Designing a minibinder against the flagellar protein FliT

This site on the flagellar protein FliT poses a problem of mixed chemistry: nonpolar side chains lie along its helices among charged and polar ones. A binder has to cover the oily surface without cutting charges off from water or from a partner.

Target sequence: MSEEKIEFLLSEIGNIENNLDNSLKNSDFEGFSKSLEERYLLLKQLEYYKTDPRVLEVVNSILKKDSARHDLIIDQINKLKVNQLQIQKSKKAMKNGYLKVEEGMRRHNINKSG

Starting minibinder, 93 residues: DDDDDDDEEELEEAAEELWELALEHDPVWIEYIRLAAKGDNLNDEDIEKLEELKPFLSWLLPKQAKIAAALERFLKRKEKKEKKEEKKEKRRR

Predicted starting complex, target first:
């Protein structure tokens, strides 16, 4: 019966939502991404029941939770981005120095293709 | 009351917007998180992609809040109607 299917899907989404929160707590981005993929597949199945009030309340509730999750993820990514921007600046400085040396040698290579 | 018909149409529109939002949101978020998970292995292209995806995540909040407000209005009106029916029943003399 469709009632049993709805209850099963909502229970499964609840389990996935717990997995999402645990992954955030542990900064497990791979686990978080995998759980989002599973949630997406469950949401596709729930779409068949898209006007059921229980389904609508749960989907709206998980999107509300996502707002807080966005804040946590953005904070964690900003920490990573600061580190990566510093690494990128160091790589650019090293690459520019390396390119000056290679530029002298590369002029022969570029001209050969002409 | 004319509002009853508007409530049903508003709920159906909010439901369609909610589902559109949910099904568009998760793929964008999955990609954003996959890029972030690269950590120290992020290259310049990955960082540019992260910055491109960030605004899509940020516009979710106002859209979700609008949909949540529509659902809340529907539930509030349903509650008011139930209280009206209870009041009429209790005013027996």
């Amino acid at each position: 019966m469709s009632e049993e299917k709805i209850e099963f899907l909502l229970s499964e989404i609840g389990n996935i939502e717990n997995n999402l929160d645990n992954s955030l707590k542990n900064s497990d981005f791979e686990g978080f991404s995998k759980s989002l993929e599973e949630r997406y597949l469950l949401l596709k199945q729930l779409e068949y029941y898209k006007t059921d009030p229980r389904v609508l309340e749960v989907v709206n509730s998980i999107l509300k939770k996502d707002s807080a999750r966005h804040d946590l993820i953005i904070d964690q990514i900003n920490k990573l981005k600061v580190n990566q921007l510093q690494i990128q600046k160091s790589k650019k400085a090293m690459k520019n120095g390396y390119l000056k040396v290679e530029e002298g040698m590369r002029r022969h290579n570029i001209n050969k293709s002409g | 009351d004319d509002d009853d018909d508007d409530d049903e149409e508003e709920l159906e529109e909010a439901a369609e917007e909610l589902w559109e939002l949910a099904l568009e949101h998760d793929p964008v978020w999955i990609e954003y998180i996959r890029l972030a998970a690269k950590g120290d292995n992020l290259n310049d292209e990955d960082i540019e992609k992260l910055e491109e995806l960030k605004p899509f995540l940020s516009w979710l909040l106002p859209k979700q809040a609008k949909i949540a407000a529509a659902l809340e209005r529907f539930l509030k009106r349903k509650e008011k109607k139930e209280k009206k029916e209870e009041k009429k029943e209790k005013r027996r003399r």

All structures and outcomes here are computed, so each verdict reflects a predicted interface and no measured affinity. Mutations are always in the binder, and each mutant is compared with the parent sequence, the best design up to that point.

1. How does p.Trp29Met + p.Tyr32Asn + p.Leu60Gln fare? Result: It ranks worse and is dropped. In the parent, Trp29 and Tyr32 of helix 1 cover a target patch including Phe32, Leu36, Ile73 and Ile77, while Leu60 of helix 2 meets target His70. The mutant cannot be placed reliably, so lost aromatic packing is only a plausible cause.

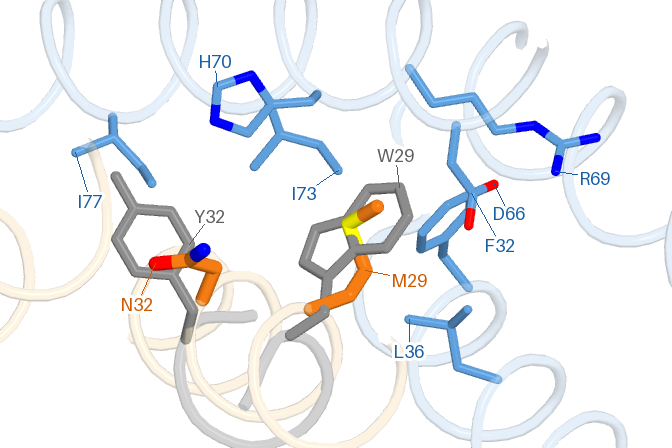
Mutations p.Trp29Met + p.Tyr32Asn, old side chains gray and new ones orange, with target Phe32, Leu36, Ile73 and Ile77 in blue. Dashes in these pictures mark polar contacts in a single prediction; the text goes by what most predictions agree on, which may be fewer bonds.

2. What does p.Trp19Phe + p.Asp26Asn + p.Pro27Asn do in helix 1? Result: It brings a large predicted gain and becomes the parent sequence. Phe19 keeps tryptophan's packing around target Leu46, Val55 and Val59, though not its hydrogen bond. Asn26 trades a salt bridge with target Arg39 for hydrogen bonds to that residue and the target Leu36 backbone, and may relieve repulsion from target Asp66. Asn27, like proline, rests on target Tyr40. The contributions cannot be separated.

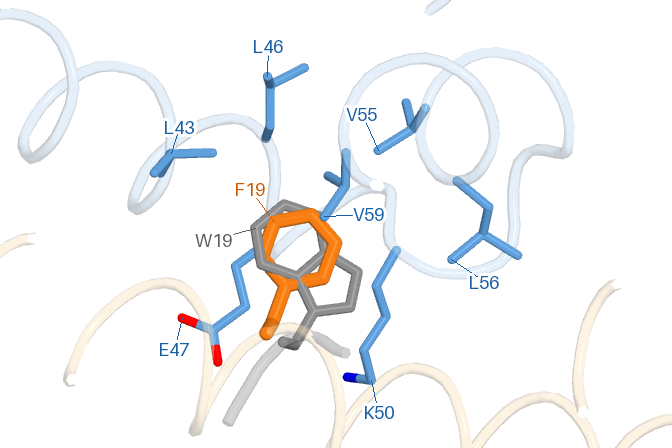
Mutation p.Trp19Phe among target Leu43, Leu46, Val55 and Val59.

3. What follows from p.Phe19Ser + p.Asp40Tyr + p.Ala65Asn? Result: A large predicted loss follows, with no dependable model of the complex. Serine probably cannot replace the ring lying against target Leu43, Leu46 and Val59, although the loop mutation at 40 and the helix 2 mutation at 65 may also matter.

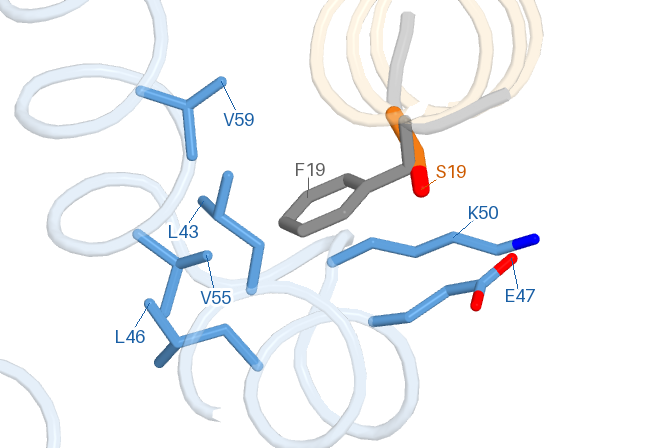
Mutation p.Phe19Ser with target Leu43, Leu46, Val55 and Val59.

4. How does p.Ala22Leu + p.Ile33Val + p.Asp44Phe compare? Result: Predicted affinity increases, and all three mutations are carried forward. Leu22 reaches target Leu43 and Val59, where alanine only grazes the latter. In helix 2, Phe44 meets target Leu85 and Gln88, replacing an aspartate with no consistent partner. Val33 stays against target Phe29 and Phe32. Added nonpolar coverage is a likely explanation.

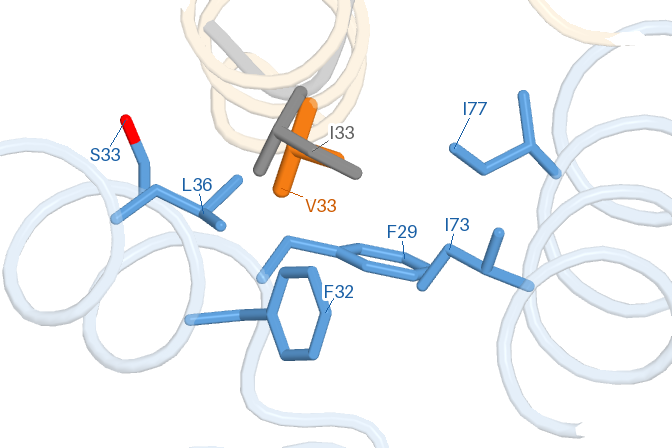
Mutation p.Ile33Val beside target Phe29, Phe32, Ser33 and Ile73.

5. What is the effect of p.Ala15Arg + p.Leu18Tyr + p.Ala36Val? Result: The calculation strongly disfavors it. Along helix 1, position 15 shifts from target Lys50 to Thr51, position 18 exchanges target Leu63 for Leu56, and Val36 adds target Leu80. The larger side chains may fit awkwardly, but the contacts offer no clear cause.

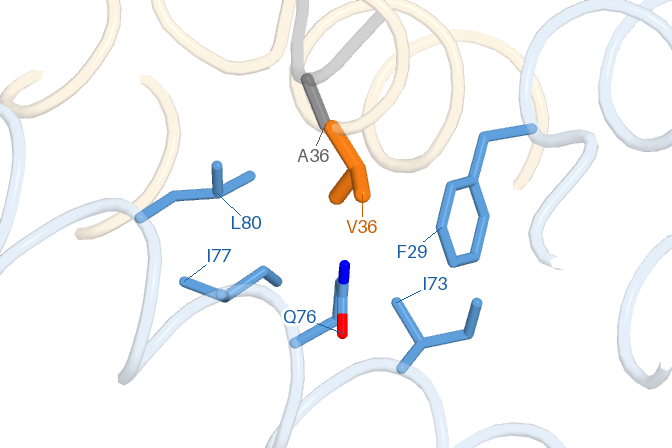
Mutation p.Ala36Val near target Phe29, Ile77 and Leu80.

6. Where does p.Trp29Lys + p.Ile30Thr + p.Leu42Lys rank? Result: It ranks far worse. Lys29 forms a salt bridge with target Asp66 but approaches the like-charged target Arg39 and leaves target Phe32, Arg69 and His70. Loop residue 42 loses its packing against target Leu80 and Gln84, while Thr30 keeps isoleucine's partners. The ion pair apparently cannot repay these costs.

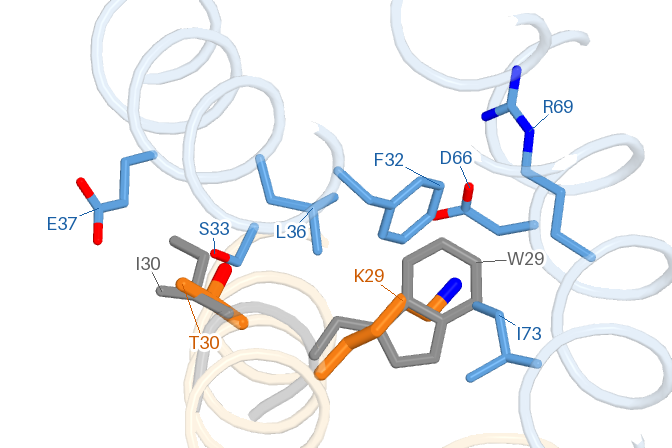
Mutations p.Trp29Lys + p.Ile30Thr with target Phe32, Leu36, Glu37 and Asp66.

7. What does p.Val33Thr do alone? Result: Predicted affinity is essentially unchanged, and valine stays. Threonine keeps target Phe32 and exchanges target Phe29 and Ser33 for Ile73. A hydroxyl seems tolerable here on a side chain of valine's size and shape.

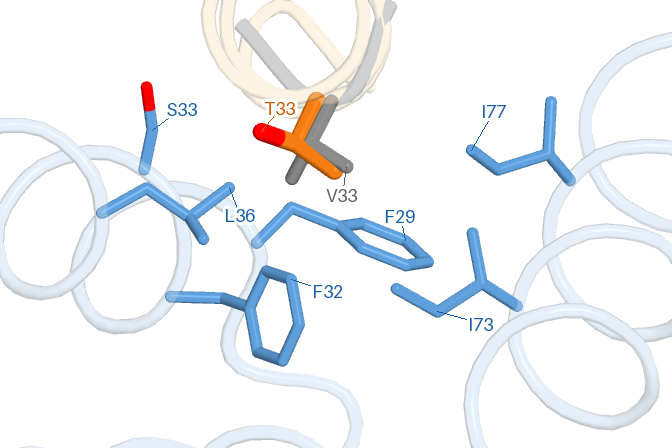
Mutation p.Val33Thr beside target Phe29, Phe32 and Ile73.

8. How does the calculation treat p.Ile30Met + p.Tyr32Phe + p.Asn43Asp? Result: The mutant ranks about level and is not adopted. Met30 still meets target Leu36 and Glu37, and loop residue 43 remains peripheral. Binder Phe32 keeps target Ile74 and Ile77 and adds Ile73, suggesting that the tyrosine hydroxyl is dispensable.

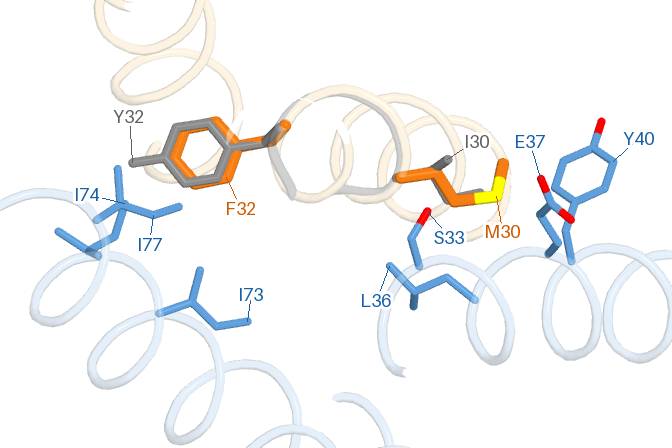
Mutations p.Ile30Met + p.Tyr32Phe with target Leu36, Glu37, Ile74 and Ile77.

9. What happens with p.Leu57Asp in helix 2? Result: It is predicted to destabilize the complex. Aspartate sits more closely against target His70 and Ile74 than leucine does, while binder Phe44 and Ile47 lose target Leu85. Stripping water from a carboxylate beside a nonpolar side chain may be costly.

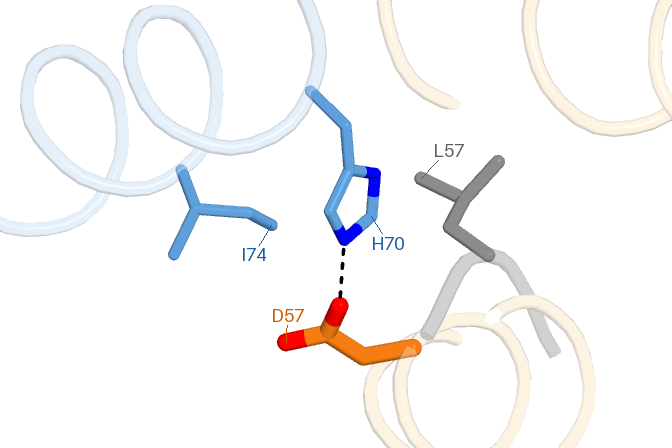
Mutation p.Leu57Asp next to target His70 and Ile74.

10. How does p.Leu42Ser + p.Ser58Lys + p.Ala68Glu fare? Result: Predicted affinity decreases sharply. Ser42 gives up leucine's packing against target Leu80 and Gln84 and its backbone hydrogen bond to target Gln88. In helix 2, Lys58 loses serine's hydrogen bond to target His70. These losses seem to outweigh a new salt bridge from Glu68 to target Lys64.

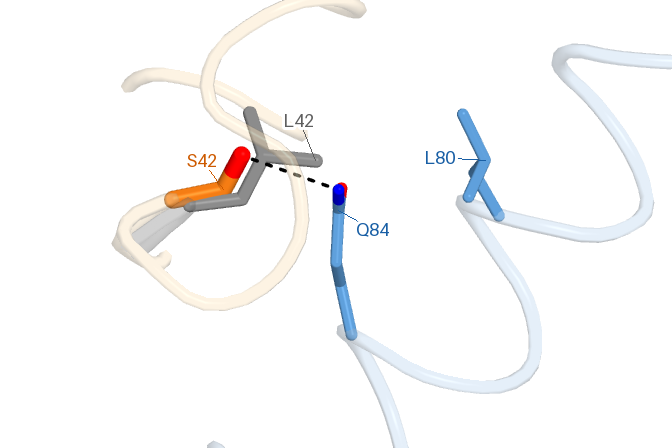
Mutation p.Leu42Ser near target Leu80 and Gln84.

11. What happens with p.His25Phe in helix 1? Result: It is favored by the calculation and joins the parent sequence. Phenylalanine lies against target Asp66, which histidine only brushes. Binder Trp29 gains a hydrogen bond to target His70 and contact with target Ile73, and binder Leu57 settles against the same histidine. The benefit may therefore be partly indirect.

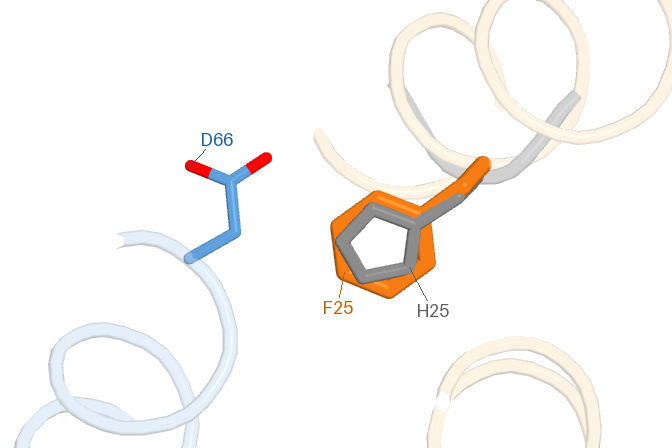
Mutation p.His25Phe beside target Asp66.

12. What does p.Ile47Met + p.Leu71Gln + p.Glu72Ala do in helix 2? Result: It gives a predicted loss. Met47 keeps target Gln84 but loses Lys81, Gln71 moves against target Leu56, and Ala72 has no regular partner. Branched isoleucine may fit better than flexible methionine, though that mutation is not tested alone.

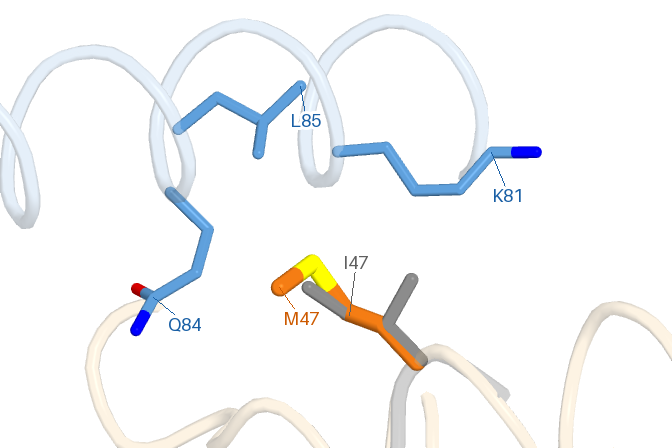
Mutation p.Ile47Met with target Lys81, Gln84 and Leu85.

13. How does p.Asn26Phe + p.Tyr32Val + p.Val33Phe compare? Result: It is strongly disfavored by the calculation. Phe26 cannot make asparagine's hydrogen bonds to target Leu36 and Arg39, and Val32 loses target His70. Phe33 reaches target Leu24, but binder Leu23 parts from target Leu43 and Lys44. Lost polar pairing and altered fit could both contribute.

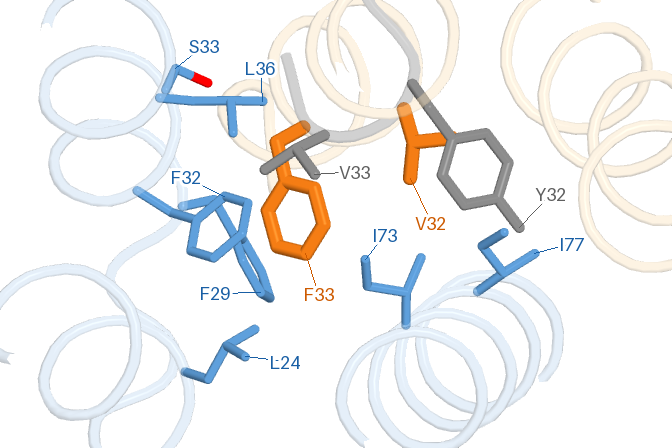
Mutations p.Val33Phe + p.Tyr32Val among target Leu24, Phe29, Phe32, Ile73 and Ile77.

14. What follows from p.Ala37Asp + p.Ser58Lys + p.Leu71Lys? Result: The predicted loss is large. Asp37, in helix 1, hydrogen-bonds to the backbone of target Glu30 but also nears its negative charge. The helix 2 lysines lie against nonpolar target Ile74 and Leu56. Poorly placed charges are a reasonable inference.

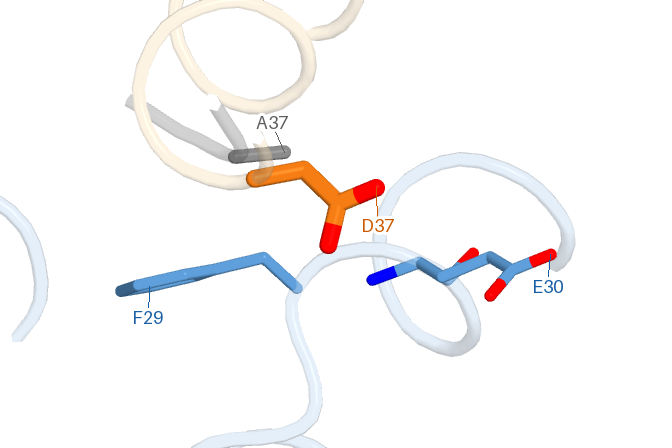
Mutation p.Ala37Asp beside target Phe29 and Glu30.

15. Where does p.Leu18Phe + p.Ala37Leu + p.Leu57Ala rank? Result: It ranks far worse than the parent sequence. Phe18 adds target Leu63, while nearby binder Leu22 loses target Val59. Leu37 leaves target Glu30, and Ala57 retains target His70. Extra bulk may disturb the seating of helix 1, but these modest shifts do not explain so large an effect.

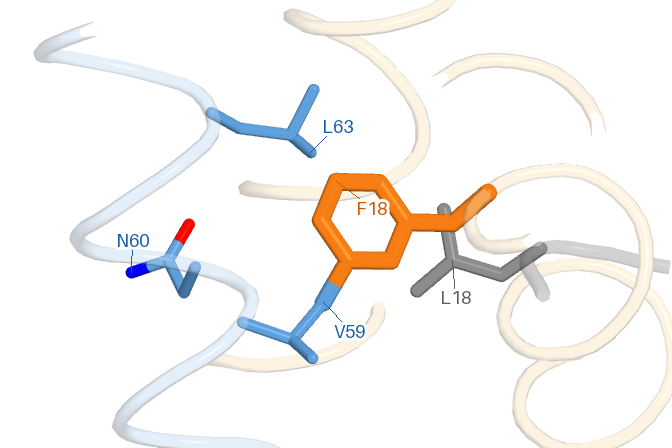
Mutation p.Leu18Phe near target Val59, Asn60 and Leu63.

16. What is the effect of p.Trp29Tyr + p.Ala36Lys + p.Ala37Gly? Result: The set is predicted to destabilize the complex greatly. Tyr29 loses target Asp66 and Arg69 and the hydrogen bond to target His70. Lys36 and Gly37 largely withdraw from target Phe29, and glycine may also loosen the helix.

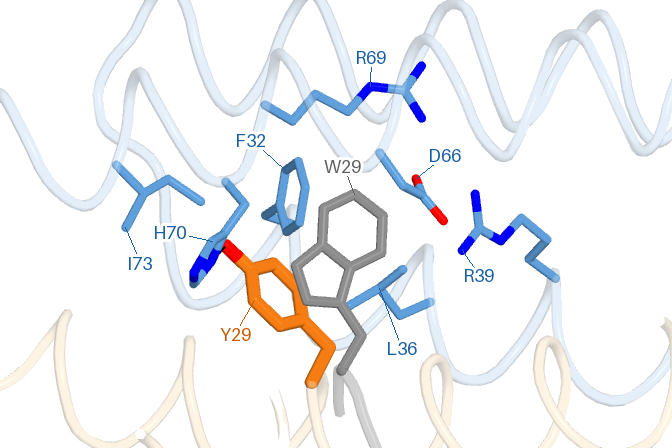
Mutation p.Trp29Tyr among target Phe32, Leu36, Asp66, Arg69 and His70.

17. How does p.Leu18Arg + p.Ala37Tyr + p.Leu61Ser fare? Result: Predicted affinity decreases steeply. Arg18 puts a charged side chain against target Val59 and Leu63, probably a poor match. Tyr37 keeps alanine's partners, but binder Ala36 loses target Phe29. In helix 2, Ser61 replaces packing against target Ser67 and His70 with a hydrogen bond to the former.

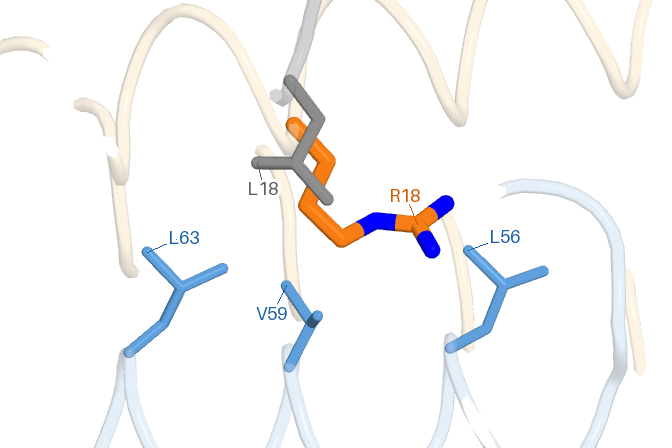
Mutation p.Leu18Arg with target Leu56, Val59 and Leu63.

The best design is mutant 11, which carries p.Trp19Phe + p.Ala22Leu + p.His25Phe + p.Asp26Asn + p.Pro27Asn + p.Ile33Val + p.Asp44Phe. It ranks far better than the start, and its interface is predicted with confidence.

Final sequence: DDDDDDDEEELEEAAEELFELLLEFNNVWIEYVRLAAKGDNLNFEDIEKLEELKPFLSWLLPKQAKIAAALERFLKRKEKKEKKEEKKEKRRR

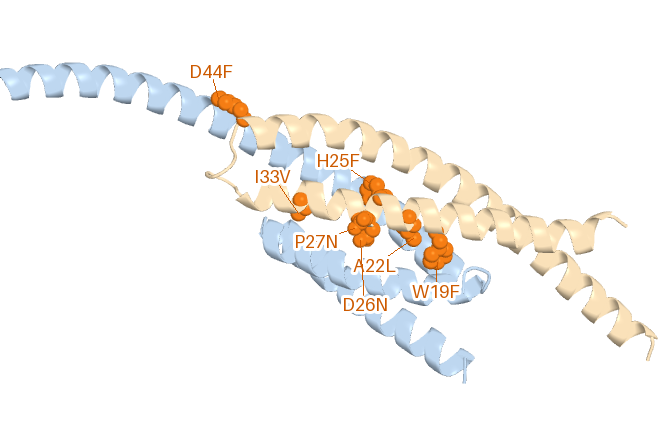
The final complex, with the target pale blue, the binder pale orange and side chains that differ from the start as orange spheres.

The predictions favor a binder whose helix 1 carries most of the interface. Binder Leu18, Phe19 and Leu22 supply nonpolar cover around target Val59. Phenylalanine is preferred to histidine at 25, neutral Asn26 offers hydrogen bonds between target charges, and Trp29 spans target Phe32, Leu36 and His70. Further along, the favored pattern is an aromatic ring at binder position 32, a compact branched residue at 33, and alanines at 36 and 37 against target Phe29. Nonpolar Leu42 in the binder's loop and Phe44, Ile47, Leu57 and Leu61 in helix 2 extend the interface.

The predictions argue against aspartate at binder position 57. Less certainly, because the mutations come in groups, they disfavor shrinking Phe19, Trp29 or Leu42, enlarging Leu18, Ala36 or Ala37, and placing binder charges against nonpolar or like-charged parts of the target.